Side-chain changes in a minibinder against a heavy metal transport/detoxification protein

The target is a heavy metal transport/detoxification protein from Caldicellulosiruptor, or possibly one domain of it.

Target sequence: MTKKIYIKGMGSEHCAKIVENTLKSLDGVHSVKVDLKEKIATVELHKDVKDDEFVRAIDDAGYEVVRIE

Starting binder sequence: SLKERIKIMKEMIKLFSRIRKNMTNFIKDLKRRAERGASGEEEDEEGVSPETVERVKPLFKKAFKFIDAILEDLEKELDELKKLLRELQ

This is the structural model for those sequences.
């Protein structure tokens, strides 16, 4: 199962690494790919993870989720 | 020396990265404590009001922004110094 997370505030490779590590730490996340140019983090899941968990984790890291698809 | 400047840059990057991580952990803990207070579980002085969290969050967002900018600049400077060192060898 794959979700695309649109994130505001990722301006650099450093920020993208923080977002990647943040999402990888969530239970149920198999892998994370961050597209810094498009501001999208793509997560592959091996169980259902509620959107609120992604929103909370990104907010805790200091960024903002625009939407999740 | 150039090697000494590189060493200092690496140490500064480590320091700011640790500060950034500690700030993340602090705000996560503050939010968790506020959830206890909101649920009516007032267990002692460790309870935090949701109002306190809302006051602190914008300050932490600004601090994250500053620290991330500092780290980005330090990493760029370190790369430039490493490149220069290779050219001098």
């Amino acid at each position: 199962m794959t979700k695309k997370i649109y994130i505001k505030g990722m301006g650099s490779e450093h920020c993208a690494k923080i977002v990647e590590n943040t999402l990888k730490s969530l239970d149920g996340v198999h892998s994370v790919k961050v597209d810094l140019k498009e501001k999208i983090a793509t997560v592959e899941l091996h169980k259902d993870v509620k959107d609120d968990e992604f929103v909370r984790a990104i907010d805790d890291a200091g960024y903002e989720v625009v939407r999740i698809e | 020396s150039l090697k000494e400047r590189i060493k200092i840059m690496k140490e500064m990057i480590k320091l700011f990265s640790r500060i950034r991580k500690n700030m993340t952990n602090f705000i996560k803990d503050l939010k968790r404590r506020a959830e206890r207070g909101a649920s009516g579980e007032e267990e002692d002085e460790e309870g935090v009001s949701p109002e306190t969290v809302e006051r602190v969050k914008p300050l932490f967002k600004k601090a994250f922004k500053f620290i991330d900018a500092i780290l980005e600049d330090l990493e760029k400077e370190l790369d430039e110094l490493k490149k220069l060192l290779r050219e001098l060898q």

All structures and binding outcomes described here are computed predictions, not measurements.

The first mutant carries E35H in the binder's first helix and L71H and E72W in its second, and it scores below the starting design. The model cannot place either protein on the target with confidence, so no contact explains the drop. The starting design stays as the best design so far.

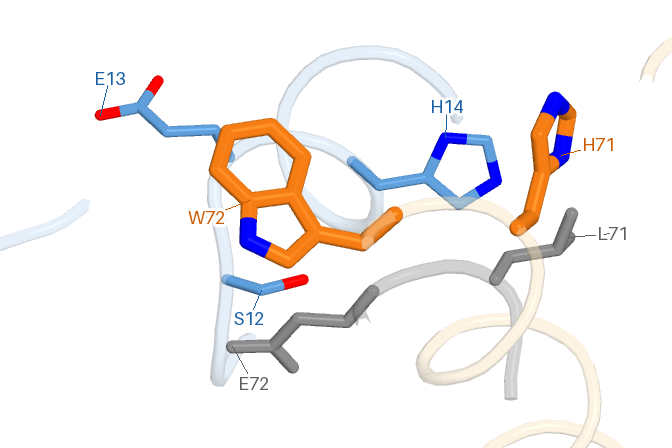
Binder mutations E72W and L71H, with old side chains in gray and new ones in orange, beside target S12, E13 and H14 in blue. Throughout, dashed lines are the polar contacts of just the one model drawn; the discussion ignores those that don't recur across predictions.

K31N and D68L, one in each helix, are together predicted to impair binding. Each removes a charge, but the binder's placement is still too uncertain to say whether that matters. Neither is kept.

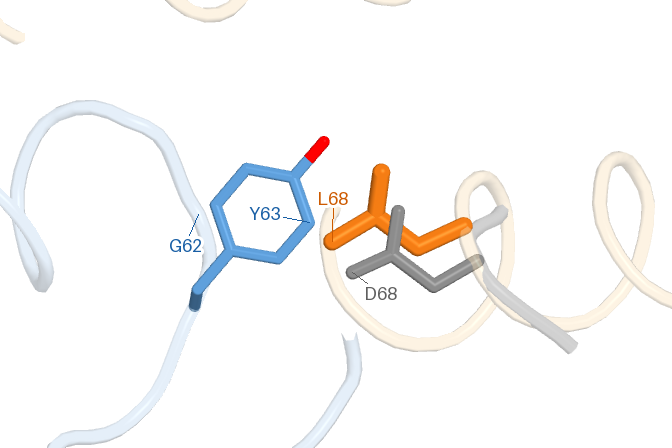
D68L near target G62 and Y63, with the old binder laid onto the new pose.

With R20M, K31H, E35Y and D68W, computed binding also goes down. Four charged side chains give way to largely neutral ones, again without a dependable pose to interpret, and the starting sequence stands.

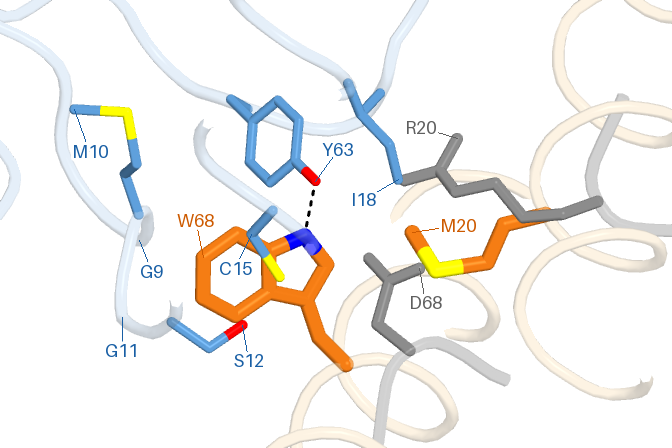
D68W and R20M with target residues including M10, C15, I18 and Y63.

The mutant combining K21Q, K31R and L71F is a better predicted binder and becomes the best design so far. A well-defined pose now appears. On the binder's first helix, R31 forms a salt bridge with target D60 and lies against target R56 despite their like charges, while Q21 grazes target I18 and N21. On the second helix, F71 rests on target H14, whose ring is a natural partner for an aromatic side chain. The gain cannot be assigned to any one mutation.

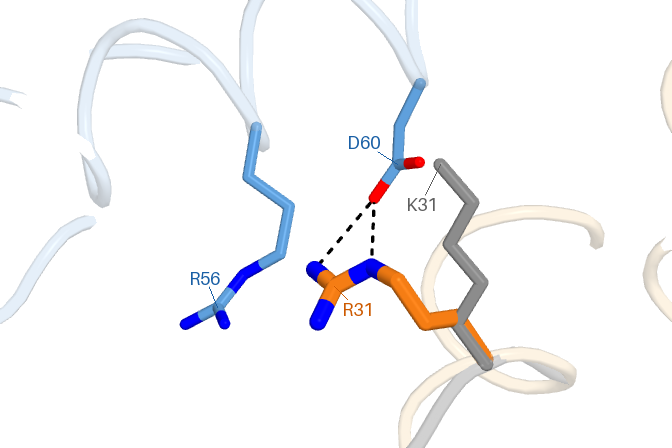
K31R beside target R56 and D60, with the old binder superimposed on the new pose.

Adding R20Y, Q21E, K57W and F71L makes the design far less likely to bind, by the model, and all are discarded. The pose becomes unreliable. Beforehand, binder R20 lies along target I18 and hydrogen bonds to target Y63 and the A61 backbone, while binder K57 pairs with target D59 and D60. Tyrosine lacks arginine's array of donors and tryptophan has no charge, so losing these polar links plausibly contributes.

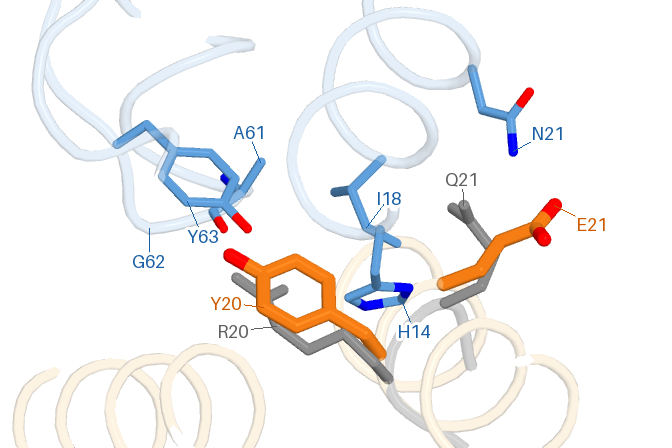
R20Y and Q21E laid onto the earlier pose, near target I18, N21, A61 and Y63.

Computed binding falls steeply with R20L, R31S, K61T and F64V, which are also set aside. In the best design so far, binder K61 makes a salt bridge with target D59, and binder F64 covers target A61 and G62, small residues that let a flat ring approach closely. The mutant, which has no settled pose, shrinks that cover and removes three positive charges. Any of these losses could matter.

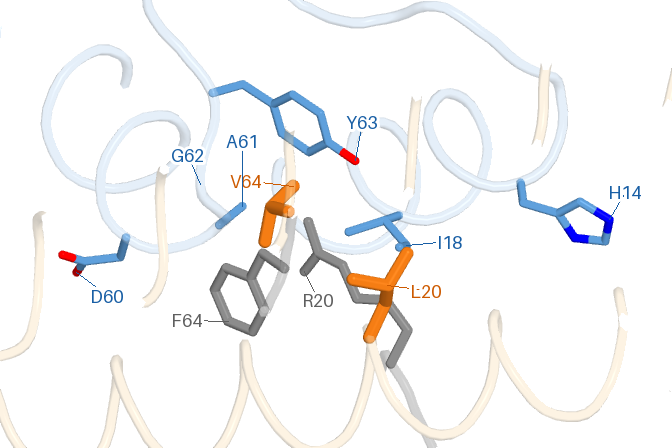
R20L and F64V with target I18, D60, A61, G62 and Y63.

S17Y with R31K leaves computed binding about level. On the first helix, tyrosine trades serine's hydrogen bond to target H14 for packing against target H14, K17 and I18 and a hydrogen bond to N21. Binder K31 preserves the salt bridge to target D60 but no longer leans on R56. A gain and a loss may cancel, or both may be small. The pair is not adopted.

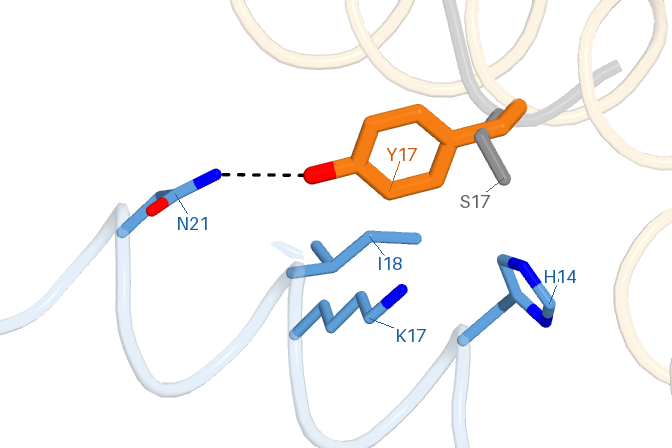
S17Y beside target H14, K17, I18 and N21.

The mutant with S17T, R31N and D68E is a much poorer predicted binder and is dropped. Its position on the target is no longer clear. Asparagine cannot replace the salt bridge from binder R31 to target D60. Binder D68 normally fits against target C15 and Y63 and hydrogen bonds to the tyrosine, an arrangement that the longer glutamate might disturb even though the charge is the same.

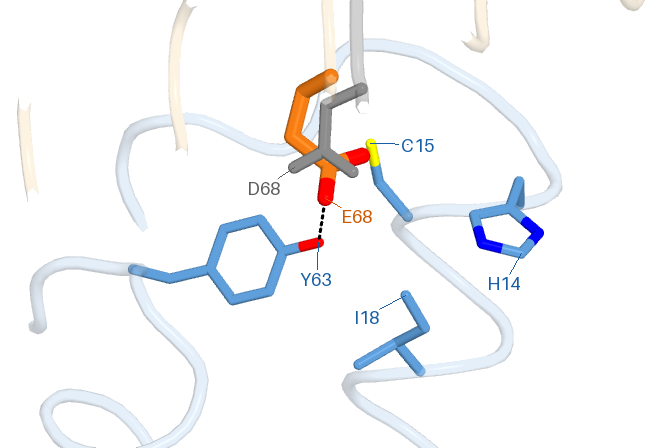
D68E among target H14, C15, I18 and Y63.

S17F and E72V are predicted to improve binding greatly, and both enter the best design so far. Binder F17 gives up the hydrogen bond to target H14 and spreads over H14, K17 and I18, where a ring, a lysine stem and a branched side chain offer nonpolar surface. Binder V72 touches target G11, as glutamate does before it. Elsewhere, binder R20 gains packing with target Y63, and binder K61 and E75 gain hydrogen bonds to the target's D59 backbone and S12, respectively. Burial of nonpolar surface is a reasonable explanation, but Y17 covers the same patch in a mutant with no net gain, so an aromatic ring alone cannot take the credit.

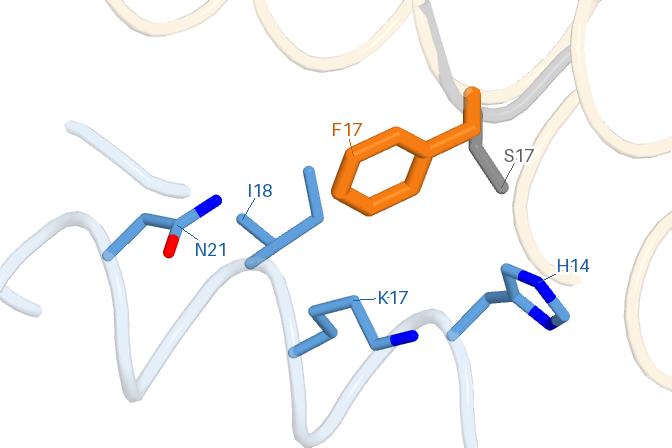
S17F beside target H14, K17, I18 and N21.

R31K paired with E35D scores below this design and is not retained. Both mutations conserve charge but reduce reach. Binder D35 loses the salt bridge that E35 makes with target R56, and K31 stays near R56's positive charge without packing against it. K31 still pairs with target D60, but binder I27 loses contact there, suggesting that this edge of the interface loosens.

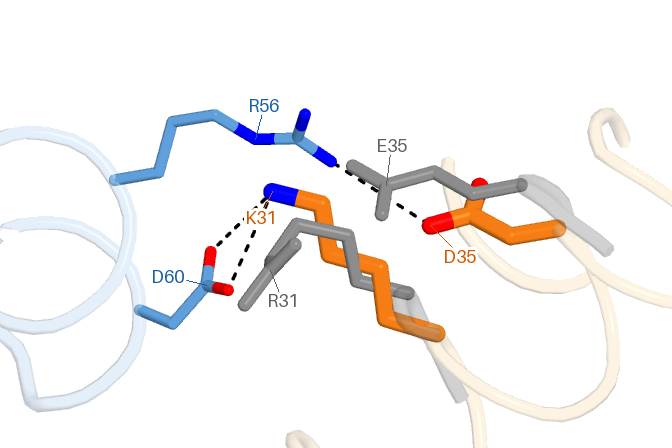
R31K and E35D opposite target R56 and D60.

Introducing F17P, R20M and E75P sends computed binding sharply down, and the mutant is rejected. No trustworthy pose remains. Binder E75 ordinarily hydrogen bonds to target S12 and H14 and to the backbone of E13 and H14, at the start of a helix, where a carboxylate is typically well suited. Proline cannot do this, and it tends to break helices such as the two it enters here. The F17 ring and the donors of R20 are lost as well.

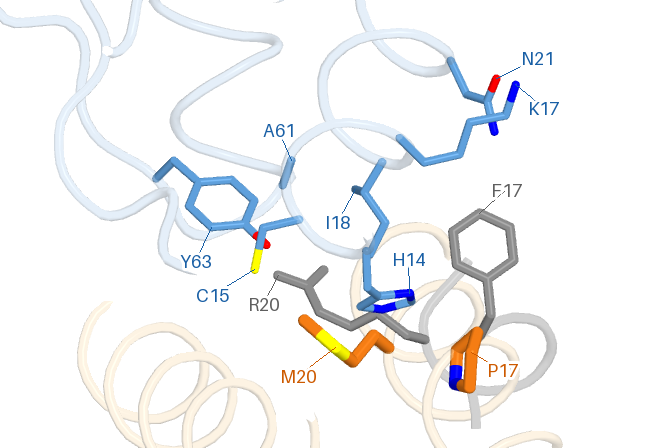
R20M and F17P with target H14, K17, I18, A61 and Y63.

A mutant bearing I13L, E35D, L59A and L81A is more likely to bind, by the model, and takes over as the best design so far. Binder L13 meets target H14 just as isoleucine does, and positions 59 and 81 make no lasting target contact before or after. This time D35 keeps the salt bridge to target R56, so aspartate can reach it in some settings. Binder K28 and K57 gain packing with target S25 and D60, respectively, while R31 loses its packing on D60 and binder E54 approaches that like charge. These mixed shifts do not clearly explain the gain.

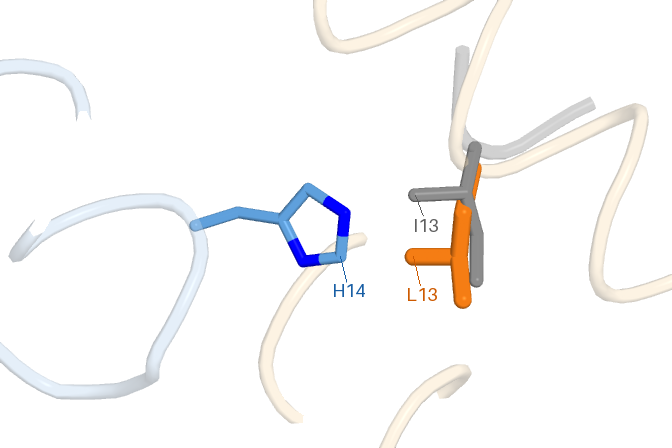
I13L next to target H14.

R31Y and V72T together yield a poorer predicted binder, so neither is carried forward. Tyrosine lies against target D60 but cannot form arginine's salt bridge, and threonine only brushes target G11 and S12, where valine sits against G11. Binder Q21, I27 and K28 also lose some packing, although K28 gains a hydrogen bond to target S25. The missing charge pair and looser fit are likely causes.

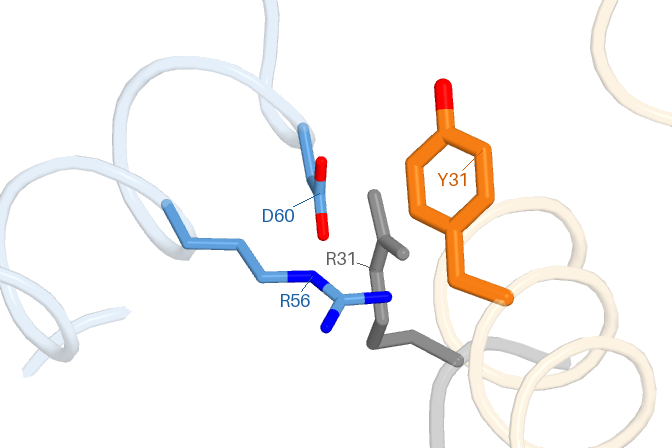
R31Y beside target R56 and D60.

The combination of L13F, R20Y, V72I and E75Y scores far below the best design so far and is discarded. The model no longer settles on a pose. Tyrosines replace both binder R20 and E75, probably disrupting their hydrogen bonds to the target's backbone, and the larger residues at 13 and 72 may add crowding.

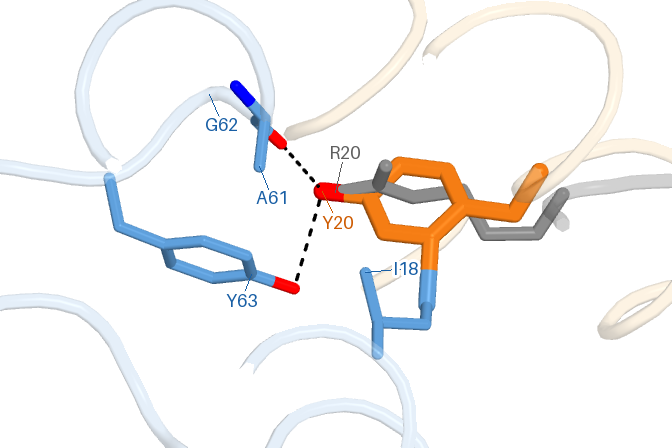
R20Y with target I18, A61, G62 and Y63.

T24I, F64L, F71D and E75I are predicted to impair binding severely, and none is kept. Here the contacts can still be read. Binder I24 maintains threonine's contact with target A61, but L64 only skims the surface that phenylalanine covers. D71 exchanges ring packing on target H14 for a hydrogen bond, I75 loses all of glutamate's hydrogen bonds, and binder Q21 disengages from target I18 and N21. The damage appears to be spread over several sites.

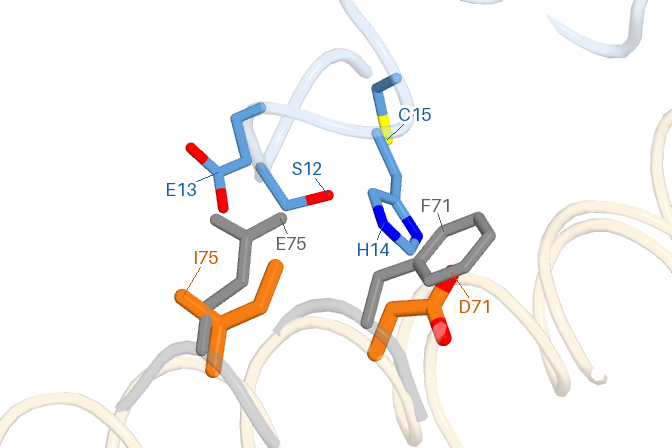
E75I and F71D beside target S12, E13, H14 and C15.

With M12Q, I27V, D35E and P50E, computed binding is essentially unchanged, and the best design so far stays in place. Binder positions 12 and 50 have no persistent contact with the target. V27 still touches target D60 and E35 still pairs with target R56, which fits the neutral result.

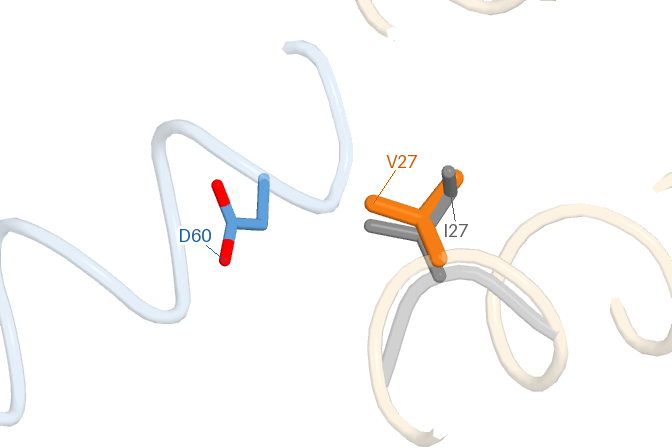
I27V next to target D60.

I27V with E42D likewise scores about the same and is not taken up. Binder residue 42 lies in a loop and does not engage the target steadily as either acid. Valine again preserves the contact with target D60, suggesting that isoleucine's extra carbon adds little.

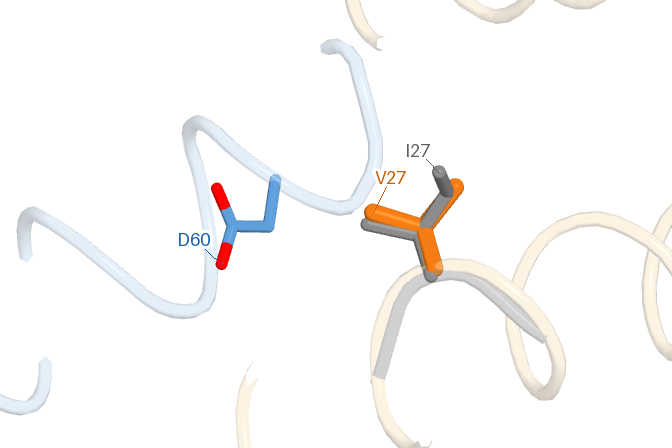
Target D60 and the binder mutation I27V.

The mutant with T24V, I27V and P58A is about as likely to bind, by the model, and does not displace the best design so far. Binder V24 sits on target A61 as the similarly shaped threonine does, so the hydroxyl seems dispensable. V27 holds its contact, and position 58 has no stable one. Small losses at binder Q21, K28 and K61 accompany new packing between binder K57 and target D59.

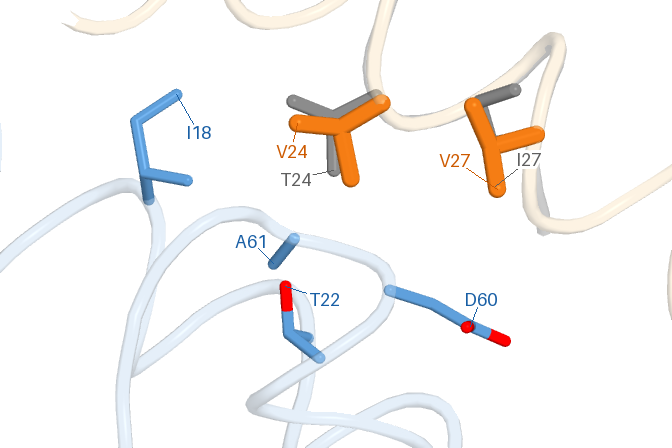
T24V and I27V with target I18, T22, D60 and A61.

The best design overall carries I13L, S17F, K21Q, K31R, E35D, L59A, L71F, E72V and L81A. It is a far better predicted binder than the start and has a confidently modelled interface.

Final binder sequence: SLKERIKIMKEMLKLFFRIRQNMTNFIKDLRRRADRGASGEEEDEEGVSPETVERVKPAFKKAFKFIDAIFVDLEKELDEAKKLLRELQ

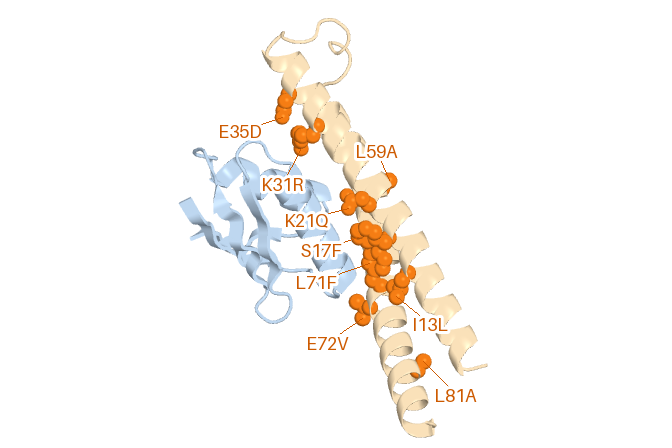
The final complex, with the target in pale blue, the binder in pale orange and side chains that differ from the start as orange spheres.

Against this target, the predictions favor two helices that combine nonpolar cover with well-placed polar groups. Binder L13, F17 and F71 surround target H14, with F17 extending to K17 and I18. Binder F64 lies over target A61 and G62, and V72 meets target G11. The favored hydrogen bonds run from binder R20 to the target's A61 backbone and Y63, from binder D68 to the same tyrosine, from binder Q21 to target N21, and from binder E75 to the target's S12 to H14 segment. Target D59 and D60 are matched by positive side chains at binder positions 31, 57 and 61, preferably arginine at 31, and target R56 by either acid at 35. Valine is tolerated at binder positions 24 and 27.

The predictions disfavor mutants that replace binder R20, D68 or E75, remove the positive charges facing the acidic patch, give up the rings at 64 and 71, or put proline into the helical contact faces. Because those mutations all come in combinations, the support is stronger for this overall pattern than for any single residue.